Scientist: This site on a Clostridiaceae 5-formyltetrahydrofolate cyclo-ligase mixes lysines and arginine with aromatic rings and a glycine-rich loop. How does a 72-residue minibinder satisfy charge, grease and exposed backbone at once?

The target is MIDKKELREKSMVKRDGLSKDKINEYDGNIFERVIESKYYKEANCIFIFVSYKSEVHTHEIIKRALKDNKRVCVPKIISLKDGMEVIEIKSFSELKPGEKGILEPVDFSRKVDPMEIDIVFTPGLAFDNKGGRLGYGGGFYDKFFKRLKKDTPKVGLAYSFQIVDFVPMYEWDVRINDIIVNE

The starting binder is MDELFERFLAAASSEEDREALRSYRRQMPPRLFEAAVRFADAMEFPAEQFIDFLDGLHYGWGRDRFEALASR

Computed backbone of the complex, before any changes:
Amino acid sequence: MIDKKELREKSMVKRDGLSKDKINEYDGNIFERVIESKYYKEANCIFIFVSYKSEVHTHEIIKRALKDNKRVCVPKIISLKDGMEVIEIKSFSELKPGEKGILEPVDFSRKVDPMEIDIVFTPGLAFDNKGGRLGYGGGFYDKFFKRLKKDTPKVGLAYSFQIVDFVPMYEWDVRINDIIVNE
Amino acid sequence: MDELFERFLAAASSEEDREALRSYRRQMPPRLFEAAVRFADAMEFPAEQFIDFLDGLHYGWGRDRFEALASR
């Protein structure tokens, strides 16, 4: 059975074989599937990662959600102790590149109680069909998920090559509810 | 940082885990490794979770995000 280290290694190799055009096609298909999903349609307040480098591209989803008059919340880690905060943005332009070019909200005064979130769109390196999710190892999302309403959906956004047969899940790892993937 | 690292070594349940920790200390840039130890301590990671975090940093998937955070 594959361990997390091996799974991380294999995930890195899979992306190298895909062209930019293919990745753009996948991102467009995932965008459409998100917009058409019950999770998006029924939500008034979404929490979504701001994609960086090899992550599923979320910037167009964020812009569309703002245009659709949804409350759009993004993560910001203000302190190591407290983990991720939920920051509401009113426009995409509030996200500015920090160190390493990572977009994050500069104004983080609009903190939102995680209990107000209707849907969490979740990043990961790999996912399985039993709610397994391999994150980046820092535990930020796993700790954050415990602050949600019990029934708040956690939905992974994934490229098809990130879906695996089995993700090892330890006691500190939290399972997700669903995955939206390109076809 | 030596005291924090030694506590993680002492908490590790196997020699395999201890060697993984020592290997990462040797391989990673010293400032990155120190930041990782302090983060894992602040988050109260068990030794196994710290090793998993180091694996993630080593393969680069979350390294840029962590380095940006640690520079604040």

Colleague: We can compare each step's binder mutations with the best design so far, the baseline. All structures and binding changes here are computed, with no measurement to confirm them.

Scientist: Start with F45Q, G62H, D64N and R72M. Phe45 rests on target Gly138, and Gly62 grazes Tyr136. Asp64 bonds to target Tyr52 and Lys53, Arg72 to Glu104 and the Ile77 backbone. Is binding strengthened, weakened or preserved?

Colleague: Weakened, by this estimate, with no reliable binding pose. Losing two salt bridges may matter, but the four mutations cannot be separated.

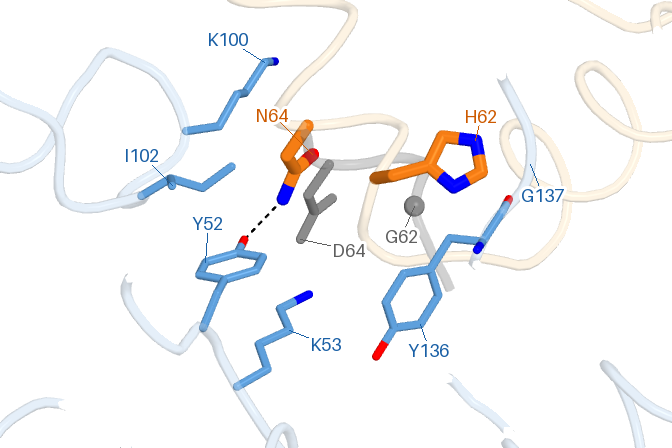
D64N and G62H near target Tyr52, Lys53 and Tyr136, with old side chains gray, new ones orange and target residues blue. Only one of the repeated predictions is pictured each time, with dashes for its possible hydrogen bonds; the text counts only contacts that most of the models share.

Scientist: Evaluate E48R, D52E, D64G and E67A. Glu48 brushes target Trp172, while Asp52 pairs with Lys4 and Arg8, Asp64 with Lys53, and Glu67 with Lys100.

Colleague: A worse binder, as modelled, in a shifted pose. Glu52 keeps the bridge to target Lys4 and meets Tyr170, but Arg48, Gly64 and Ala67 contribute little contact. Removing acids probably suits this basic surface poorly.

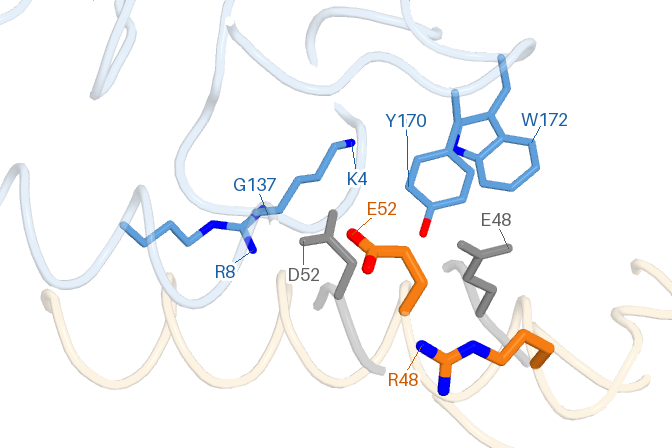
D52E and E48R with target Lys4, Arg8, Tyr170 and Trp172.

Scientist: Gly60 has no lasting contact with the target. Would G60P disrupt binding?

Colleague: No, it is predicted to enhance it, and becomes the baseline. Pro60 lies against target Lys53, and binder Asp55 gains a bridge to Lys5, though Tyr59 and Arg65 each lose a hydrogen bond. Proline may also stiffen the start of the binder's fifth helix.

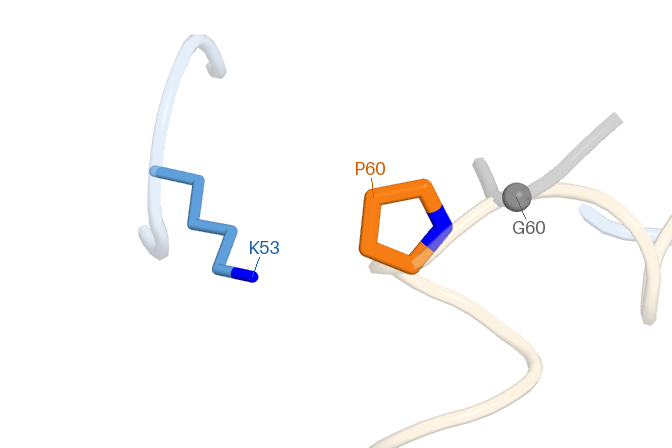
G60P beside target Lys53.

Scientist: Now F39Y, Q49R, F50L and A70I. Phe39 contacts target Leu80 and Phe140, Gln49 sits on Trp172, Ala70 skims Leu80, and Phe50 has no steady partner. Would this variant outcompete the baseline?

Colleague: Plausibly yes, the predictions say, so all four carry forward. Tyr39 keeps its packing and adds a hydrogen bond to the target's Gly138 backbone, while the other three keep similar contacts. That bond is an attractive explanation, but this step doesn't isolate it.

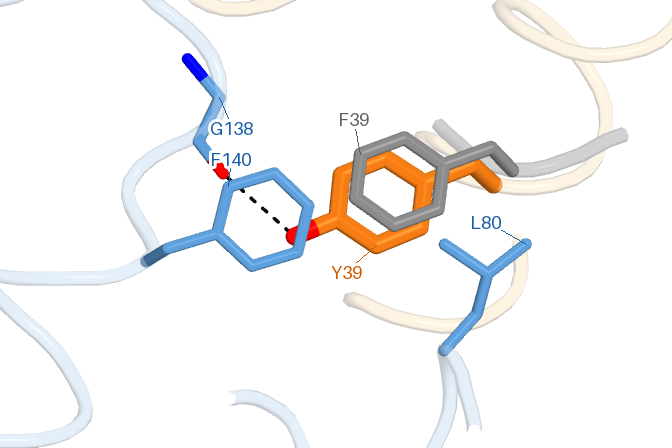
F39Y among target Leu80, Gly138 and Phe140.

Scientist: Gly62 only just reaches target Tyr136. What is your estimate for G62W?

Colleague: It greatly weakens predicted binding. Trp62 packs against target Gly138 and Phe140, and binder Tyr39 loses both, hydrogen bond included. The bulky ring seems to take space Tyr39 needs.

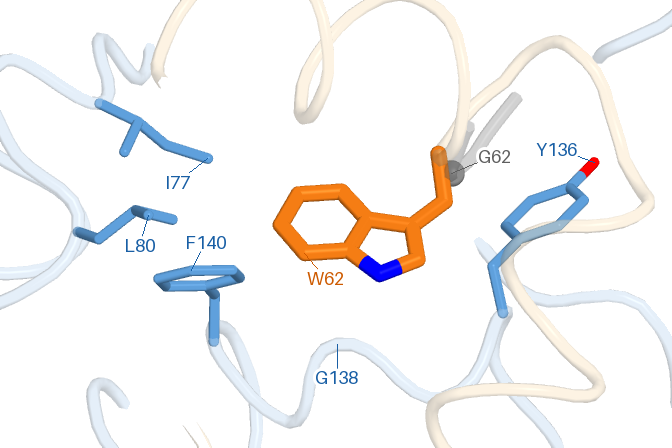
G62W with target Tyr136, Gly138 and Phe140.

Scientist: Take M43K, D52Y, G62M and D64Y. Met43 touches target Lys81, Gly62 borders Tyr136, and the aspartates pair with Lys4, Arg8 and Lys53. Better, worse or equivalent?

Colleague: Far worse in the prediction, with no trustworthy pose. Lost acids, added positive charge or crowding at binder position 62 could each contribute.

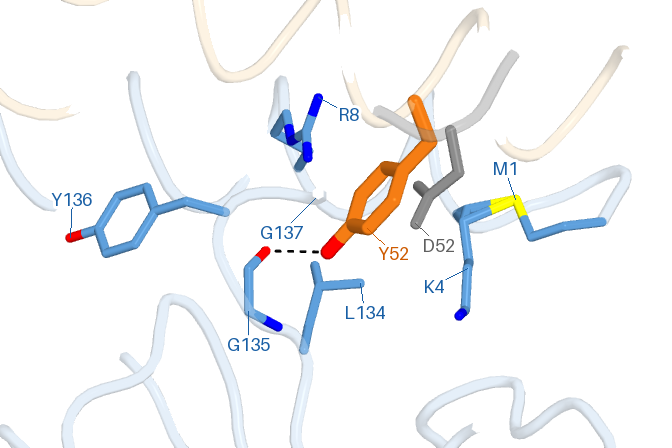
D52Y near target Met1, Lys4 and Arg8.

Scientist: Would M43E alone, replacing that methionine against target Lys81, disrupt binding?

Colleague: No, computed binding looks undisturbed, and the baseline stays. Glu43 forms a salt bridge with target Lys143, while binder Trp61 loses Arg15 and Glu55. An exposed ion pair may barely repay the cost of shedding water.

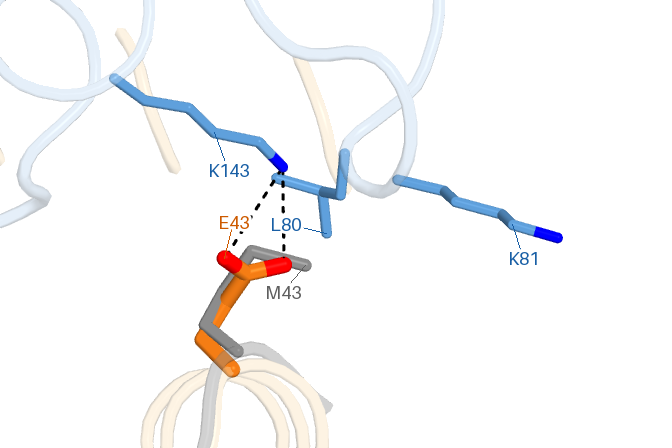
M43E with target Leu80, Lys81 and Lys143.

Scientist: Tyr59 lies against target Arg8 and Met12. Would Y59F beat the baseline?

Colleague: No, it would be expected to lose. Phe59 keeps both contacts and adds target Glu9, but binder Asp55 loses its bridges to Lys5 and Arg8, and Pro60 leaves Lys53. The hydroxyl had no hydrogen bond to the target in this baseline, so its effect may be indirect.

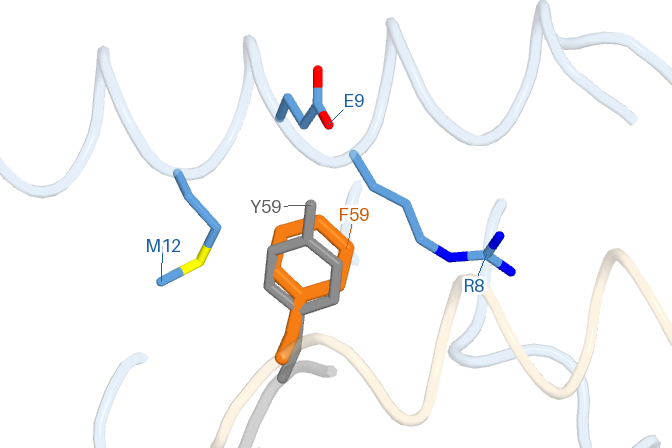
Y59F beside target Arg8, Glu9 and Met12.

Scientist: Consider D17S, R49I, F53L and D64N. Asp17 grazes target Met1, Arg49 rests on Trp172, Phe53 covers Gly137 and Gly138, and Asp64 holds Tyr52 and Lys53. Which way does binding go?

Colleague: Sharply down, by this estimate, and no dependable pose emerges. Leucine may cover the target's glycines less well than a flat ring, and asparagine cannot form a salt bridge, but neither is tested alone.

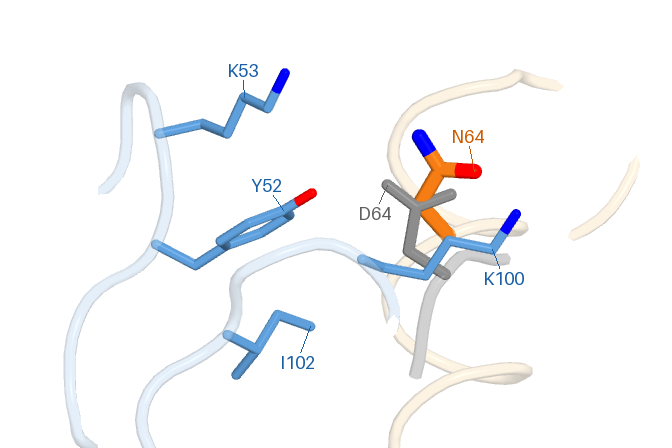
D64N with target Tyr52, Lys53, Lys100 and Ile102.

Scientist: Evaluate R49D, F53Q, D64K and E67I. The first three positions have those same partners, and Glu67 pairs with target Lys100.

Colleague: A much worse binder, computationally, again without a credible pose. Lys64 would put positive charge beside target Lys53 and Lys100 just as Glu67 disappears. Repulsion is plausible, though the other mutations could matter too.

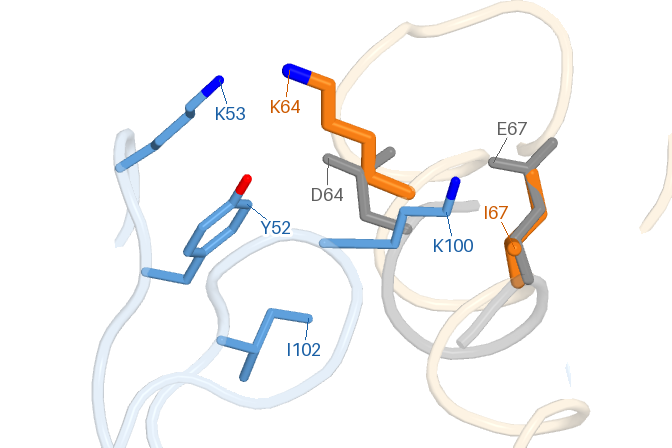
D64K and E67I near target Tyr52, Lys53 and Lys100.

Scientist: Asp52 touches target Met1 and bridges Lys4 and Arg8. Would D52V by itself disrupt binding?

Colleague: Yes, predicted binding suffers. Val52 packs against target Lys4 and hydrogen-bonds to Arg8 through its backbone, but both salt bridges go, as does binder Asp55's to Lys5. This basic helix appears to want a carboxylate here.

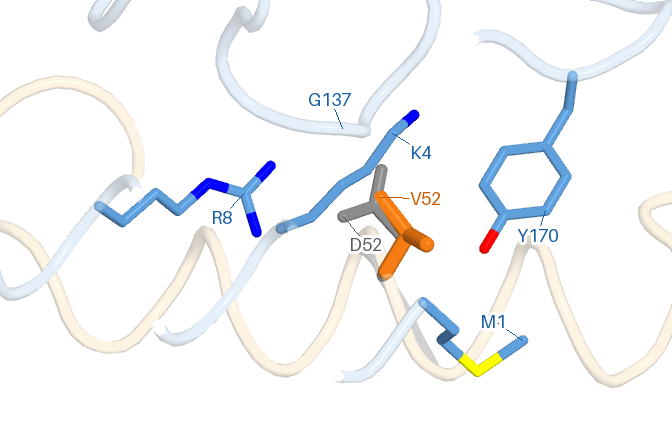
D52V with target Met1, Lys4 and Arg8.

Scientist: Next come E16D, D55N, G56S and I70V. Glu16 touches target Ile2, Asp55 bridges Lys5 and Arg8, Gly56 skims Arg8 and Tyr136, and Ile70 brushes Leu80. Would this outcompete the baseline?

Colleague: Plausibly not; they look evenly matched in the models, so none is kept. Asn55 hydrogen-bonds to target Arg8, and Ser56 to the Tyr136 backbone. Asp16 loses contact and Val70 changes little. The new hydrogen bonds may offset the lost salt bridges.

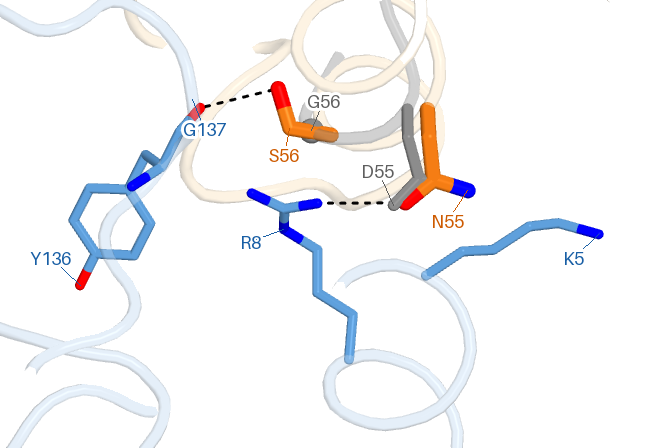
D55N and G56S with target Lys5, Arg8 and Tyr136.

Scientist: Trp61 contacts target Met12, Arg15, Tyr52, Glu55, Leu125 and Tyr136, and hydrogen-bonds to Ser54. Does W61G strengthen, weaken or preserve binding?

Colleague: Strengthens, by this estimate, making it the baseline. Gly61 merely brushes target Tyr52 and Tyr136, while binder Tyr59 now packs on Tyr136. Perhaps the tryptophan fit with strain, but the contacts alone don't explain the gain.

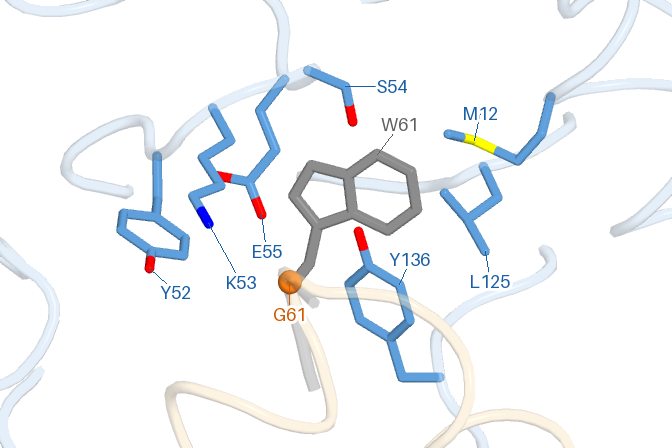
W61G with target Met12, Tyr52, Ser54 and Tyr136.

Scientist: Phe45 now makes only glancing contact with target Gly137 and Gly138. How does F45L compare?

Colleague: It is modelled as a far worse binder. Leu45 has no stable target contact, yet so small a loss hardly accounts for that. The ring may support the binder's own loop.

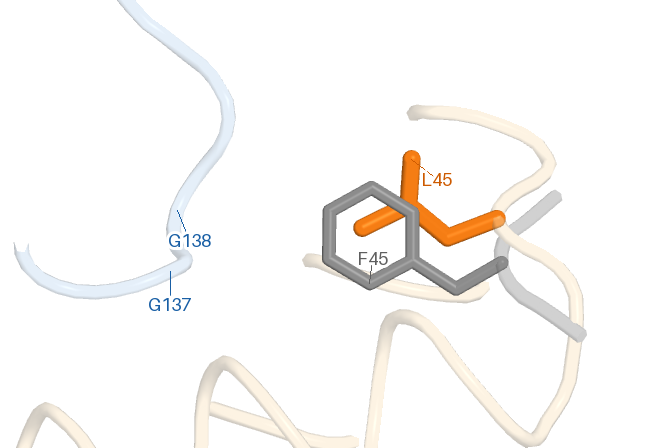
F45L near target Gly137 and Gly138.

Scientist: Leu50 has no steady partner on the target. Would restoring phenylalanine, L50F, disrupt binding?

Colleague: Yes, predicted binding is weaker. Phe50 makes no lasting target contact either, so packing inside the binder is the likelier cause. This suggests F50L contributed to the earlier gain.

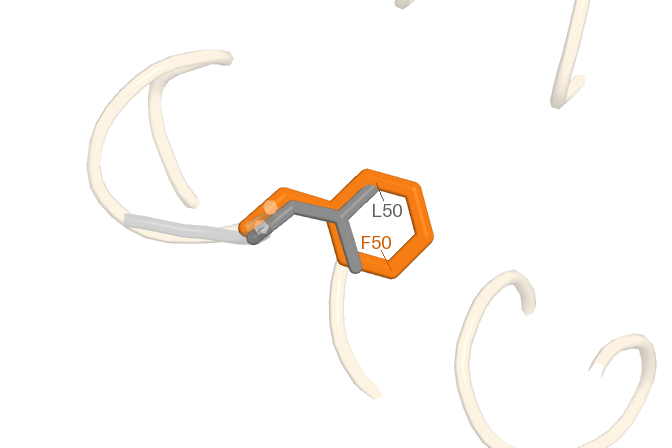
L50F, with no target residue close enough to draw.

Scientist: Leu69 sits against target Ile77 and Leu80. Would L69T win against the baseline?

Colleague: Probably not; the prediction is about even, and Leu69 stays. Thr69 keeps both contacts, and binder Ile70 settles against target Leu80. Threonine's methyl group may be enough for this patch.

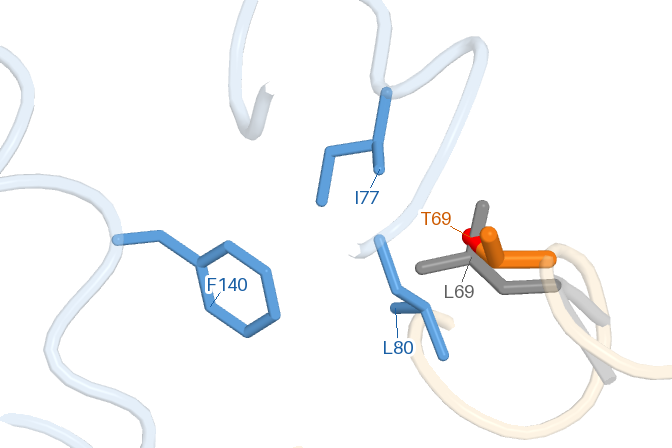
L69T with target Ile77, Leu80 and Phe140.

Scientist: Leu57 lightly touches target Tyr136. What is your estimate for L57V?

Colleague: Much weaker binding is predicted. Val57 grazes target Gly137 and Gly138, binder Asp52 picks up Tyr170 and Trp172, and Tyr39 loses Gly138 and Phe140. The shorter, branched side chain may disturb the packing that positions Tyr39.

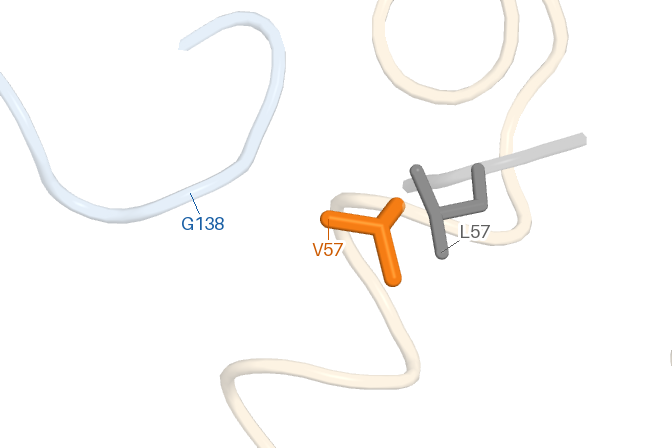
L57V near target Gly138.

Scientist: Which design comes out best overall?

Colleague: The one carrying F39Y, Q49R, F50L, G60P, W61G and A70I. It is predicted to bind far better than the start, with a confidently modelled interface.

Its sequence is MDELFERFLAAASSEEDREALRSYRRQMPPRLFEAAVRYADAMEFPAERLIDFLDGLHYPGGRDRFEALISR

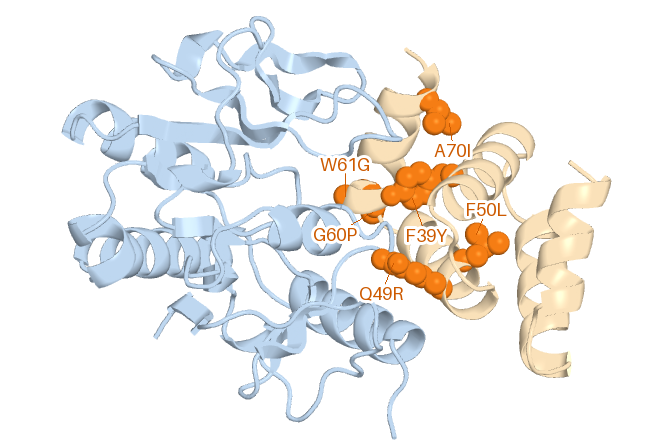
The final complex, with the target pale blue, the binder pale orange and side chains that differ from the start as orange spheres.

Scientist: So what does this target want from a binder?

Colleague: The predictions favor acids facing its basic residues: binder Asp52 and Asp55 at target Lys4, Lys5 and Arg8, and Asp64 and Glu67 at Lys53 and Lys100. Only Asp52 is tested alone, and Asn55 is tolerated alongside other mutations. Binder Arg65 supplies the opposite charge for target Glu55.

They also favor aromatic rings along the target's glycine-rich loop, with binder Tyr39 bonding to Gly138, Phe53 covering Gly137 and Gly138, and Tyr59 against Tyr136. Binder Pro46 and Arg49 rest on target Trp172, while Phe66 and Leu69 cover Leu80, where Thr69 also serves. Proline suits binder position 60, and glycine beats tryptophan at both 61 and 62.

By these predictions, avoid stripping away several acids, crowding Tyr39, or assuming that the binder's Phe45, Leu50 and Leu57 are free to change because they hardly meet the target.